# Side-chain changes in a nanobody designed against a DUF424 protein

The target was a DUF424 domain-containing protein from unclassified Diapherotrites.

Target sequence: MFYKIHSIQQQKVLAVCDKELSGKILDEEIGFKVKPEFYGTELISEEELKKKIKEVNSANFVGKKCVKIALNKKIVLKENIIKIKDVPHIQIYFIEVLEENK

Starting nanobody, numbered sequentially like the target: DVQLVESGGGSVQAGGSLRLSCAASGKTFSIFIMGWFRQAPGKEREGVAAGSIILGDTYYADSVKGRFTVSLDNAENTVYLQMNSLKPEDTALYYCAASRSAGPIGLYRRLYDYWGQGTQVTVSS

Predicted starting complex, target first:
């Protein structure tokens, strides 16, 4: 999986994509591209991903592998999966997740 | 409780210009993505332009590239749409939209959580 952490307006955003999706246009009509500038080009393991999630305010996951990890680890307490041409995409706001995990 | 209020719509002759603005109010969290959608009579709502503060990037529908410019004022939680070289086919109800999530920029309607009521733009020949 590729990842990047963006720091903007005192917020940290974790972007994660399945490695094979990087640079692909998932839907040209709506302009959904898996941009390396947003999702990163640095690899992350599942264990490192679990640690990085605790350091951020929100996350954006695209791909079957990374979305499955988010679901299996109960990182998302309220599922909001959107499919883009059969590719799962999820946006996560971690404030509720952190409160639920205490 | 986020409310989006559009302004700047109106009637203009082809080749003219208009500037739309949309202010977000009633929020207690950051908005990272704002954009513009439009709906002509008998058509589905379509994306026009969007801006993100994450990469500072913008995205435009092919039909408006080079003519429309989206910009964001993060301090005022306001998005603008400068529309130049207007054509009769730009006639539509224009909606402001905002996302509380920090996703990639795009014109996918489901990325947007909040919507304004719309402002009418009419371009005559």
């Amino acid at each position: 999986m590729f990842y990047k952490i963006h720091s903007i307006q005192q917020q940290k955003v974790l972007a994660v994509c399945d490695k094979e999706l990087s640079g692909k246009i998932l839907d040209e009509e709506i302009g959904f591209k898996v941009k390396p500038e947003f999702y990163g080009t640095e690899l992350i393991s599942e264990e490192e991903l679990k640690k990085k999630i605790k350091e951020v305010n929100s996350a954006n996951f695209v791909g079957k592998k990374c979305v499955k990890i988010a679901l299996n680890k109960k990182i998302v307490l309220k599922e909001n999966i959107i499919k883009i041409k059969d590719v799962p995409h999820i946006q996560i706001y971690f404030i509720e997740v952190l409160e639920e995990n205490k | 409780d986020v409310q989006l209020v559009e302004s700047g719509g109106g009637s203009v002759q082809a080749g003219g210009s208009l500037r739309l603005s949309c202010a977000a109010s009633g929020k207690t969290f950051s908005i990272f993505i704002m954009g513009w959608f439009r709906q002509a009579p008998g058509k589905e709502r379509e994306g026009v332009a969007a801006g993100s503060i994450i990469l500072g990037d913008t995205y435009y529908a092919d039909s408006v590239k080079g003519r429309f410019t989206v910009s964001l004022d993060n301090a005022e939680n306001t998005v603008y749409l400068q529309m130049n070289s207007l054509k009769p086919e730009d006639t539509a109800l224009y909606y402001c939209a905002a996302s509380r999530s920090a996703g990639p920029i795009g014109l996918y309607r489901r990325l947007y959580d909040y919507w304004g009521q719309g402002t009418q733009v009419t371009v005559s020949s």

All structures and binding outcomes here were computed, and none was tested experimentally.

## The CDR2 and CDR3 contacts

The first design combined I54→F in CDR2 with L107→E in CDR3. I54 had packed against target H6, I8 and F38, while L107 shared a backbone hydrogen bond with target I30. The variant was predicted to bind far more loosely than the starting sequence, which remained the baseline. No reliable pose emerged, so crowding by the ring and an unwelcome charge remained possible but untested explanations.

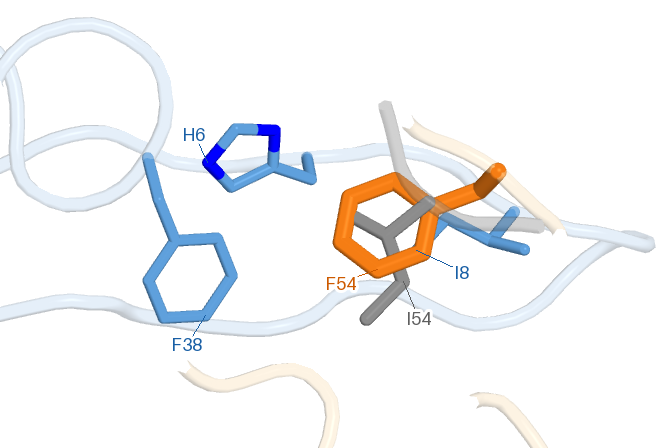
I54→F beside target H6, I8 and F38, with the old side chain gray, the new one orange and target residues blue. Only one of the repeated predictions is pictured each time, with dashes for its possible hydrogen bonds; the discussion ignores those that don't recur across predictions.

I105→Y replaced a CDR3 residue that only grazed target G31 and K35. The prediction showed neither gain nor loss, and the swap was not kept. Tyrosine packed against target F32 and H89 and hydrogen-bonded to the latter, but binder Y59 lost contact with target G31, perhaps offsetting the benefit.

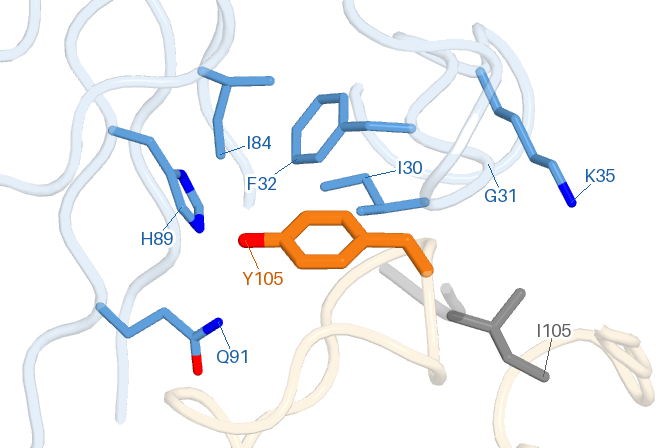
I105→Y near target F32 and H89.

The next design paired F32→K in CDR1 with Y59→F in CDR2. Binder F32 had rested on target I8 and Q11, and Y59 on target G31. In the modelled complex the pair was roughly neutral for affinity and was set aside. Lysine made only glancing contacts, whereas F59 spread across target E29, I30 and G31, so a loss and a gain may have cancelled.

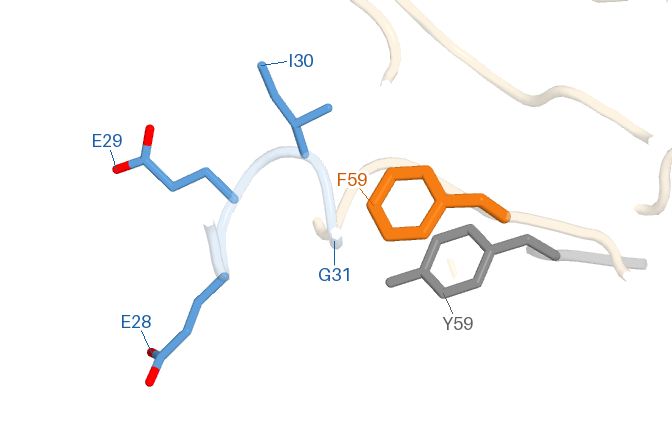
Y59→F beside target E29, I30 and G31.

## The target strand around Q91 and Y93

S30→R in CDR1 was combined with R100→F and S101→D in CDR3. S30 had hydrogen-bonded to target Q9, S101 had packed against and hydrogen-bonded to target Q91, and R100 had no stable partner. Together the swaps boosted predicted affinity and became the baseline. R30 and F100 each packed against target Y93 and made a backbone hydrogen bond with it, and F100 also covered target Q91. D101 hydrogen-bonded to target N60 and H89. Aromatic packing beside well-matched polar groups plausibly suited this strand, although no single swap could be credited.

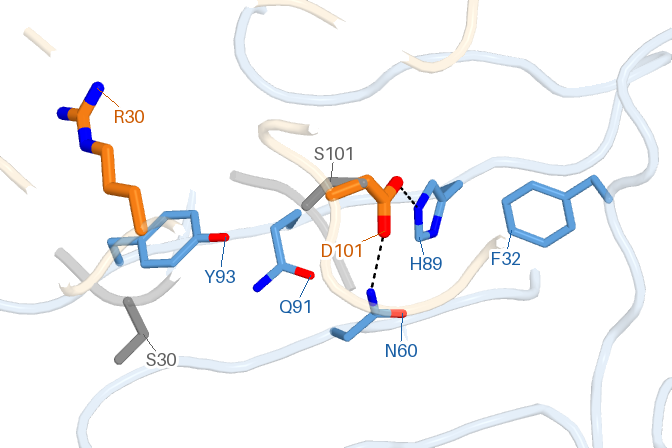
S101→D and S30→R near target N60, H89 and Y93, with the old binder superimposed on the new pose.

R30→D, I54→M and P104→H followed. R30 had engaged target Y93, I54 target H6 and F38, and the CDR3 proline target F32. Computed affinity was lower, and the baseline stood. M54 additionally reached target I8 and V13, and H104 reached target H89, but binder D101 no longer packed on that histidine. D30 kept the Y93 contacts while bringing a negative charge near target E96, a possible source of repulsion.

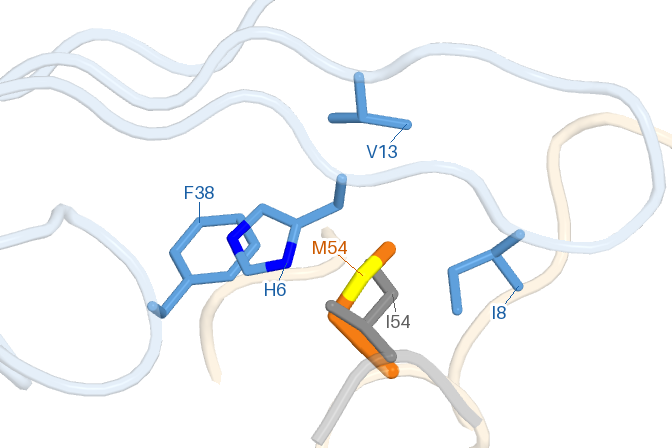
I54→M among target H6, I8, V13 and F38.

Two CDR3 swaps, G103→R and Y108→W, altered a glycine that brushed target F38, N60 and Q91 and a tyrosine lying on target E29 and I30. This design was expected to bind more loosely and was discarded. W108 retained only the I30 contact. R103 packed against target F32 and H89, while binder D101 lost its hydrogen bond and packing with H89, suggesting that arginine had displaced a useful interaction.

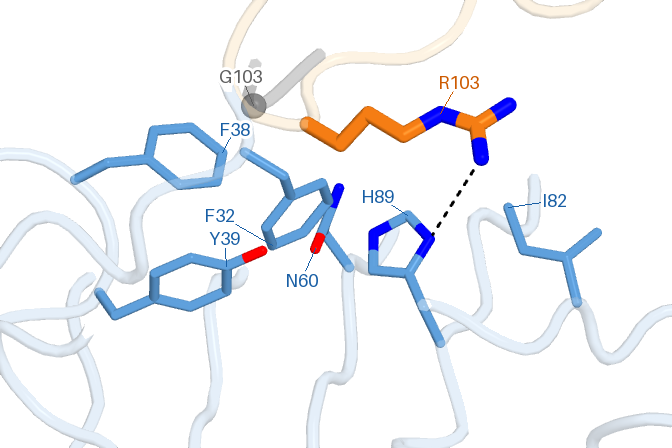
G103→R near target F32, F38 and H89.

## CDR1, CDR2 and the edges of the interface

I53→F and L55→N in CDR2 were tested with R110→S in CDR3. I53 had packed on target I8 and L55 on target E37 and F38, while R110 lightly touched target I30. The variant was dropped, with far worse predicted binding. It had no dependable pose, leaving the cause unresolved, though asparagine would be a poor substitute for leucine against an aromatic ring.

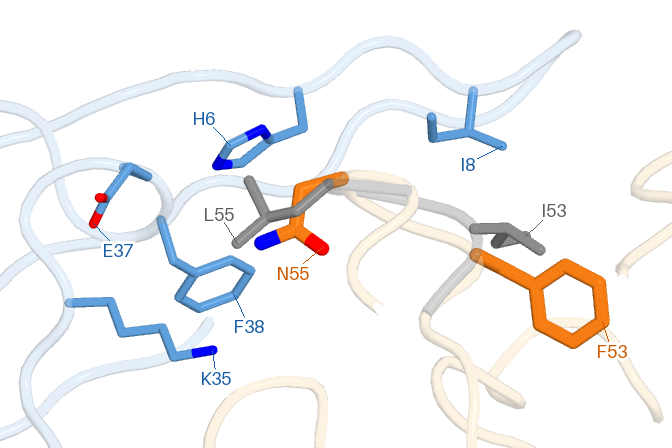
L55→N and I53→F near target I8, E37 and F38, with the variant superimposed on the earlier pose.

Another design carried R30→H, F32→M and L55→F. R30 had contacted target Y93, binder F32 target V13 and Y93, and L55 target E37 and F38. In the model this combination sharply reduced affinity and was rejected. The complex could not be placed with confidence, and with both CDR1 and CDR2 altered, the loss could not be assigned to either.

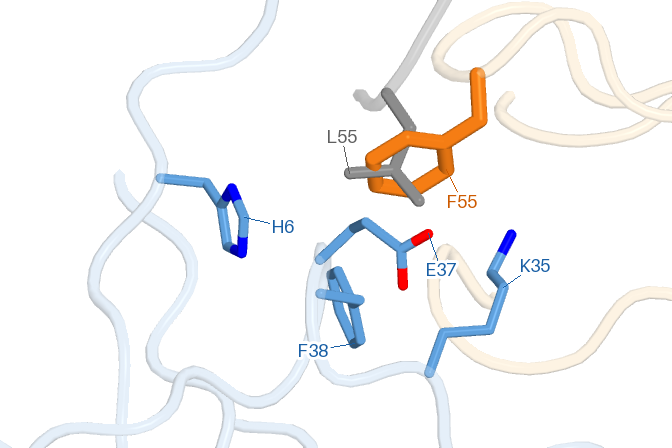
L55→F beside target E37 and F38.

F29→S and F32→H in CDR1 were joined by L111→D in CDR3. F29 had skimmed target Q11, Y93 and E96, binder F32 had packed on target V13 and Y93, and L111 lay against target I30. The swaps severely compromised predicted affinity and were not retained. No credible pose was available to explain this, although making three hydrophobic residues polar could have weakened both the interface and the loops.

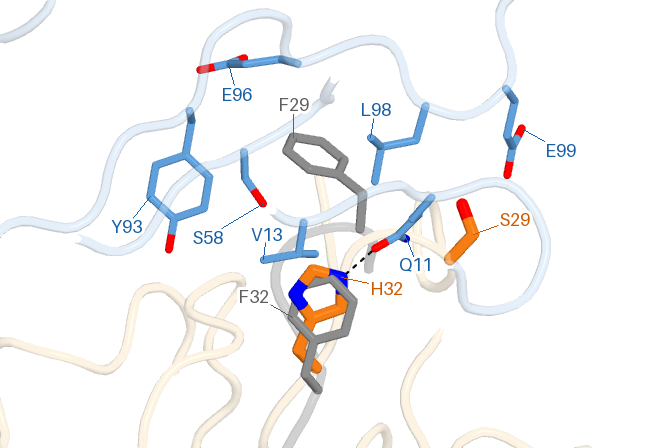
F32→H and F29→S near target Q11, V13 and Y93.

I33→T changed a CDR1 residue with no persistent target contact. Predicted affinity was higher, and this design became the baseline. Threonine likewise made no steady contact, but binder I54 now reached target V13, Y59 hydrogen-bonded to target K35, and P104 exchanged packing on target F32 for K35. The effect was probably indirect, with the smaller side chain allowing neighbouring loops to settle differently.

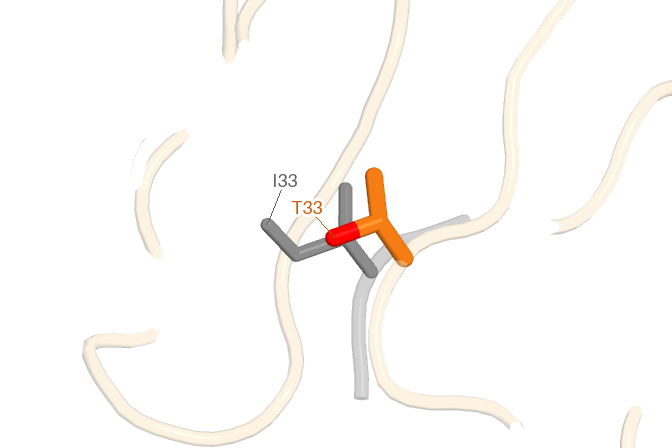
I33→T, with no target residue near enough to be shown.

## The surface around target I82

I53→V, R110→L and L111→S were made together. I53 had only brushed target I8 and Q9, and R110 target I82 and K83, whereas L111 now packed on target F32 and I82. The design was predicted to bind far more loosely and was abandoned. V53 packed on target I8, but L110 found no stable partner and S111 scarcely reached target I82. Loss of leucine's hydrophobic coverage was a likely contributor.

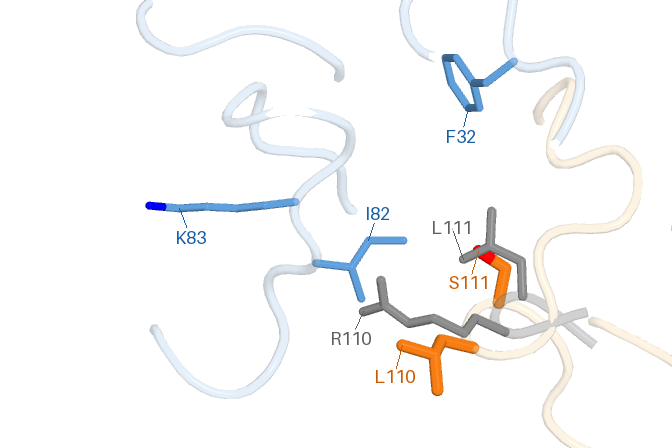
L111→S and R110→L near target F32, I82 and K83.

L111→D alone then replaced the same leucine on target F32 and I82. Predicted binding was worse, so the swap was dropped. Aspartate still touched I82 but lost F32. As in the preceding design, binder L107 regained its backbone hydrogen bond with target I30 and Y108 packed on target I82, without rescuing the result. This nonpolar patch apparently preferred a hydrophobic residue at binder position 111.

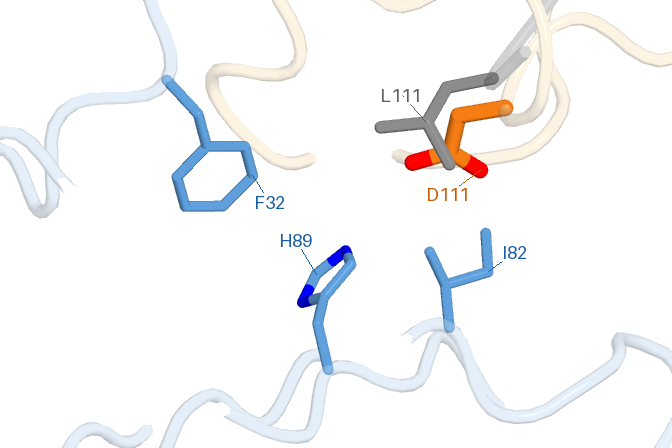
L111→D beside target F32, I82 and H89.

## The region around target K35 and F38

L55→F returned, now with Y59→Q. L55 had packed on target E37 and F38, and Y59 had hydrogen-bonded to target K35. The pair greatly reduced modelled affinity and was rejected. No trustworthy pose resulted, as in both earlier designs that changed L55. This suggested a need for leucine's size and shape, although the position was never varied alone.

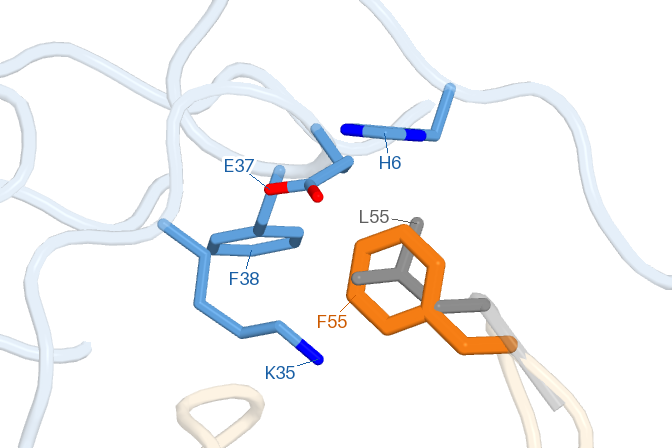
L55→F near target K35, E37 and F38.

F29→T, F100→L and G103→D came next. F29 had a backbone hydrogen bond with target Q11, F100 had one with target Y93 and packed on its ring, and G103 grazed target F38, N60 and Q91. The swaps left predicted affinity about unchanged and were not adopted. Both backbone bonds survived, but the packing of position 100 on Y93 disappeared. D103 packed among target F32, F38 and Y39, hydrogen-bonded to Y39 and formed a salt bridge with target K35. Binder D57 lost its own bridge to that lysine, so the new contacts seemed to replace old ones.

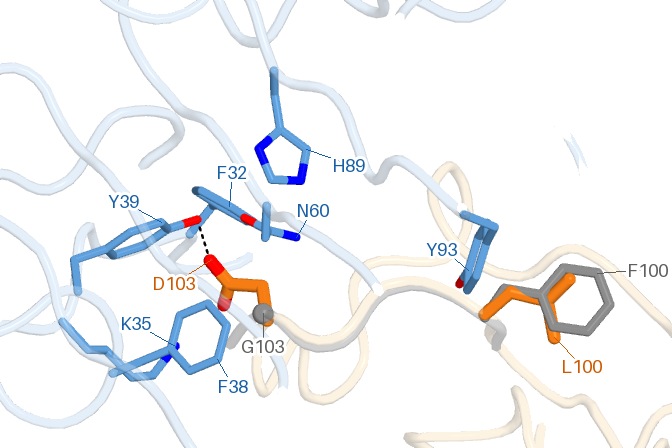
G103→D and F100→L near target K35, F38, Y39 and Y93.

D57→N in CDR2 was paired with A102→L in CDR3. D57 had formed the salt bridge with target K35, while A102 packed on target F38 and made a backbone hydrogen bond with target Q91. Computed affinity was far lower, and the baseline was unchanged. Without a convincing pose, removal of the charge could not be separated from a poor fit of the branched leucine.

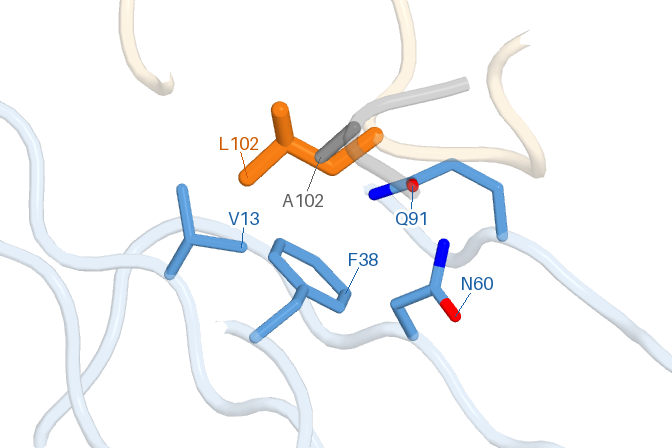
A102→L near target V13, F38 and Q91, with the variant superimposed on the earlier pose.

D57→Q and G103→T again altered the partner of target K35 and the glycine near target F38, N60 and Q91. This design was expected to bind more loosely and was not kept. T103 hydrogen-bonded to target Y39, N60 and H89, but Q57 offered K35 only a neutral hydrogen bond, and binder R30 lost its backbone bond with target Y93. Both results at position 57 were consistent with a preference for negative charge, though neither isolated it.

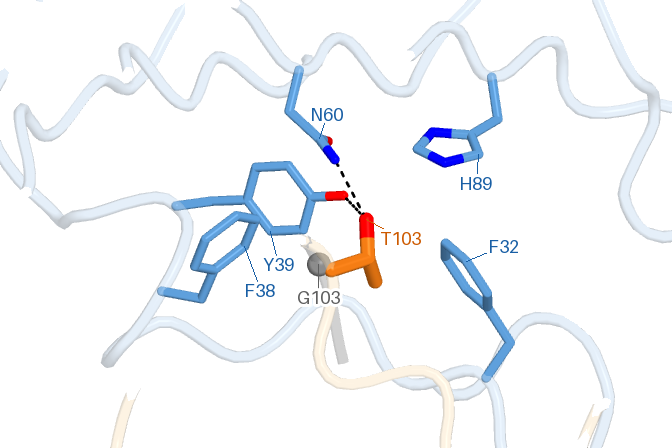
G103→T among target F32, Y39, N60 and H89.

Y59→R replaced the tyrosine hydrogen-bonded to target K35. The variant was predicted to bind worse and was discarded. Arginine merely brushed target G31, and binder P104 shifted from target K35 and F38 to target F32. A positive charge probably suited the lysine's surroundings poorly. The earlier tolerance of phenylalanine, in a different background, hinted that the ring mattered more than the hydroxyl.

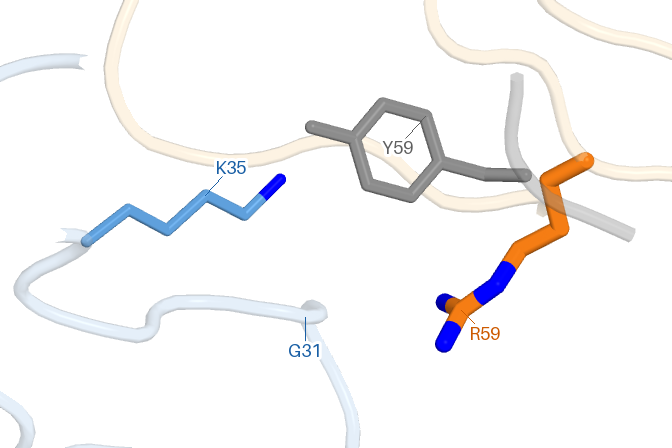
Y59→R near target G31 and K35.

## CDR3 against the target strands

Y108→F removed the hydroxyl from a residue packed on target I30. The swap was approximately neutral for modelled affinity and was not carried forward. Phenylalanine kept that contact and added target I84, suggesting that the hydroxyl contributed little.

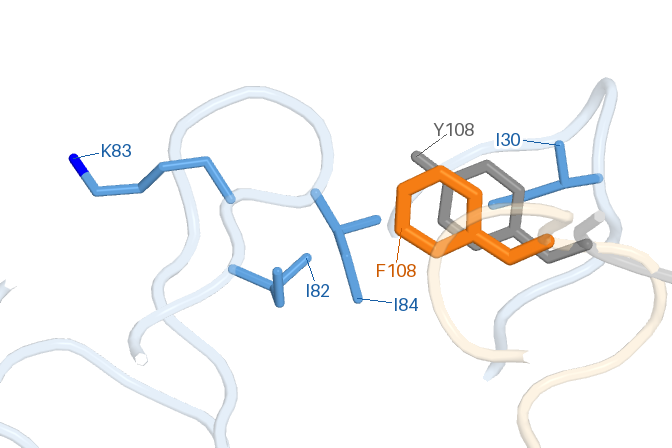
Y108→F beside target I30 and I84.

S52→N in CDR2 accompanied A102→Q. S52 had no lasting target contact, while A102 touched target F38 and shared a backbone hydrogen bond with target Q91. The pair boosted predicted affinity and became the baseline. Q102 kept the backbone bond, packed against target V13, Q91 and Y93, and added hydrogen bonds with target S58 and Q91. Its unbranched chain and polar tip may have fitted where leucine did not. N52 remained without a steady partner, but an indirect contribution could not be excluded.

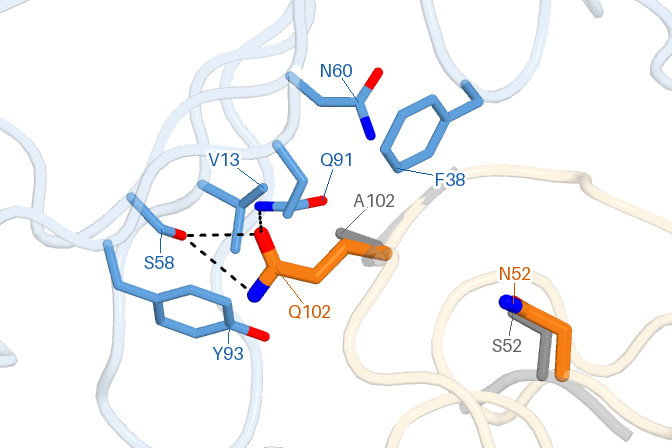
A102→Q and S52→N near target V13, S58, Q91 and Y93.

## The interface as a whole

The best design carried S30→R, I33→T, S52→N, R100→F, S101→D and A102→Q. It was predicted to bind far better than the starting nanobody, with a confidently modelled interface.

Final sequence: DVQLVESGGGSVQAGGSLRLSCAASGKTFRIFTMGWFRQAPGKEREGVAAGNIILGDTYYADSVKGRFTVSLDNAENTVYLQMNSLKPEDTALYYCAASFDQGPIGLYRRLYDYWGQGTQVTVSS

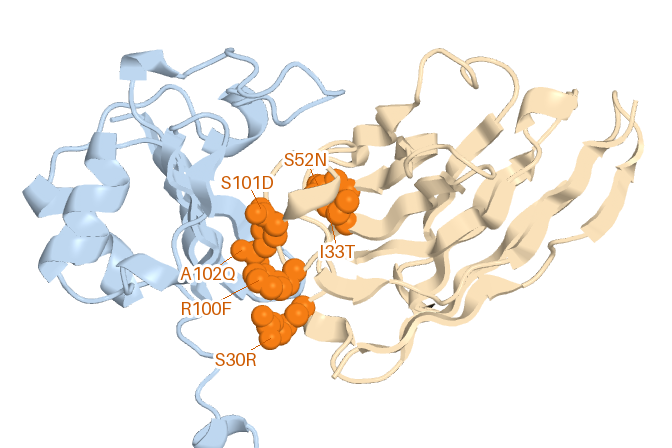
The final complex, with the target pale blue, the binder pale orange and side chains that differ from the start as orange spheres.

The predictions favored a binder that combined packing and hydrogen bonding along target H89, Q91 and Y93. Binder F32 and F100 supplied aromatic packing on Y93, D101 bonded to target N60 and H89, and Q102 bonded to target S58 and Q91. Complementary charges flanked this centre, with binder R30 forming a salt bridge to target E96 in the final model and D57 to target K35.

Around these contacts, the models favored aliphatic residues at binder positions 54 and 55 against target F38, leucine at 111 against target F32 and I82, aromatic rings at 59 and 108, and threonine over isoleucine at 33. The clearest swaps to avoid were aspartate at 111 and arginine at 59. Evidence from combined swaps also argued against phenylalanine at 53 to 55, a neutral residue at 57 and an acid at 30. Extra contacts from positions 103 and 105 brought no predicted gain in designs that lost existing ones.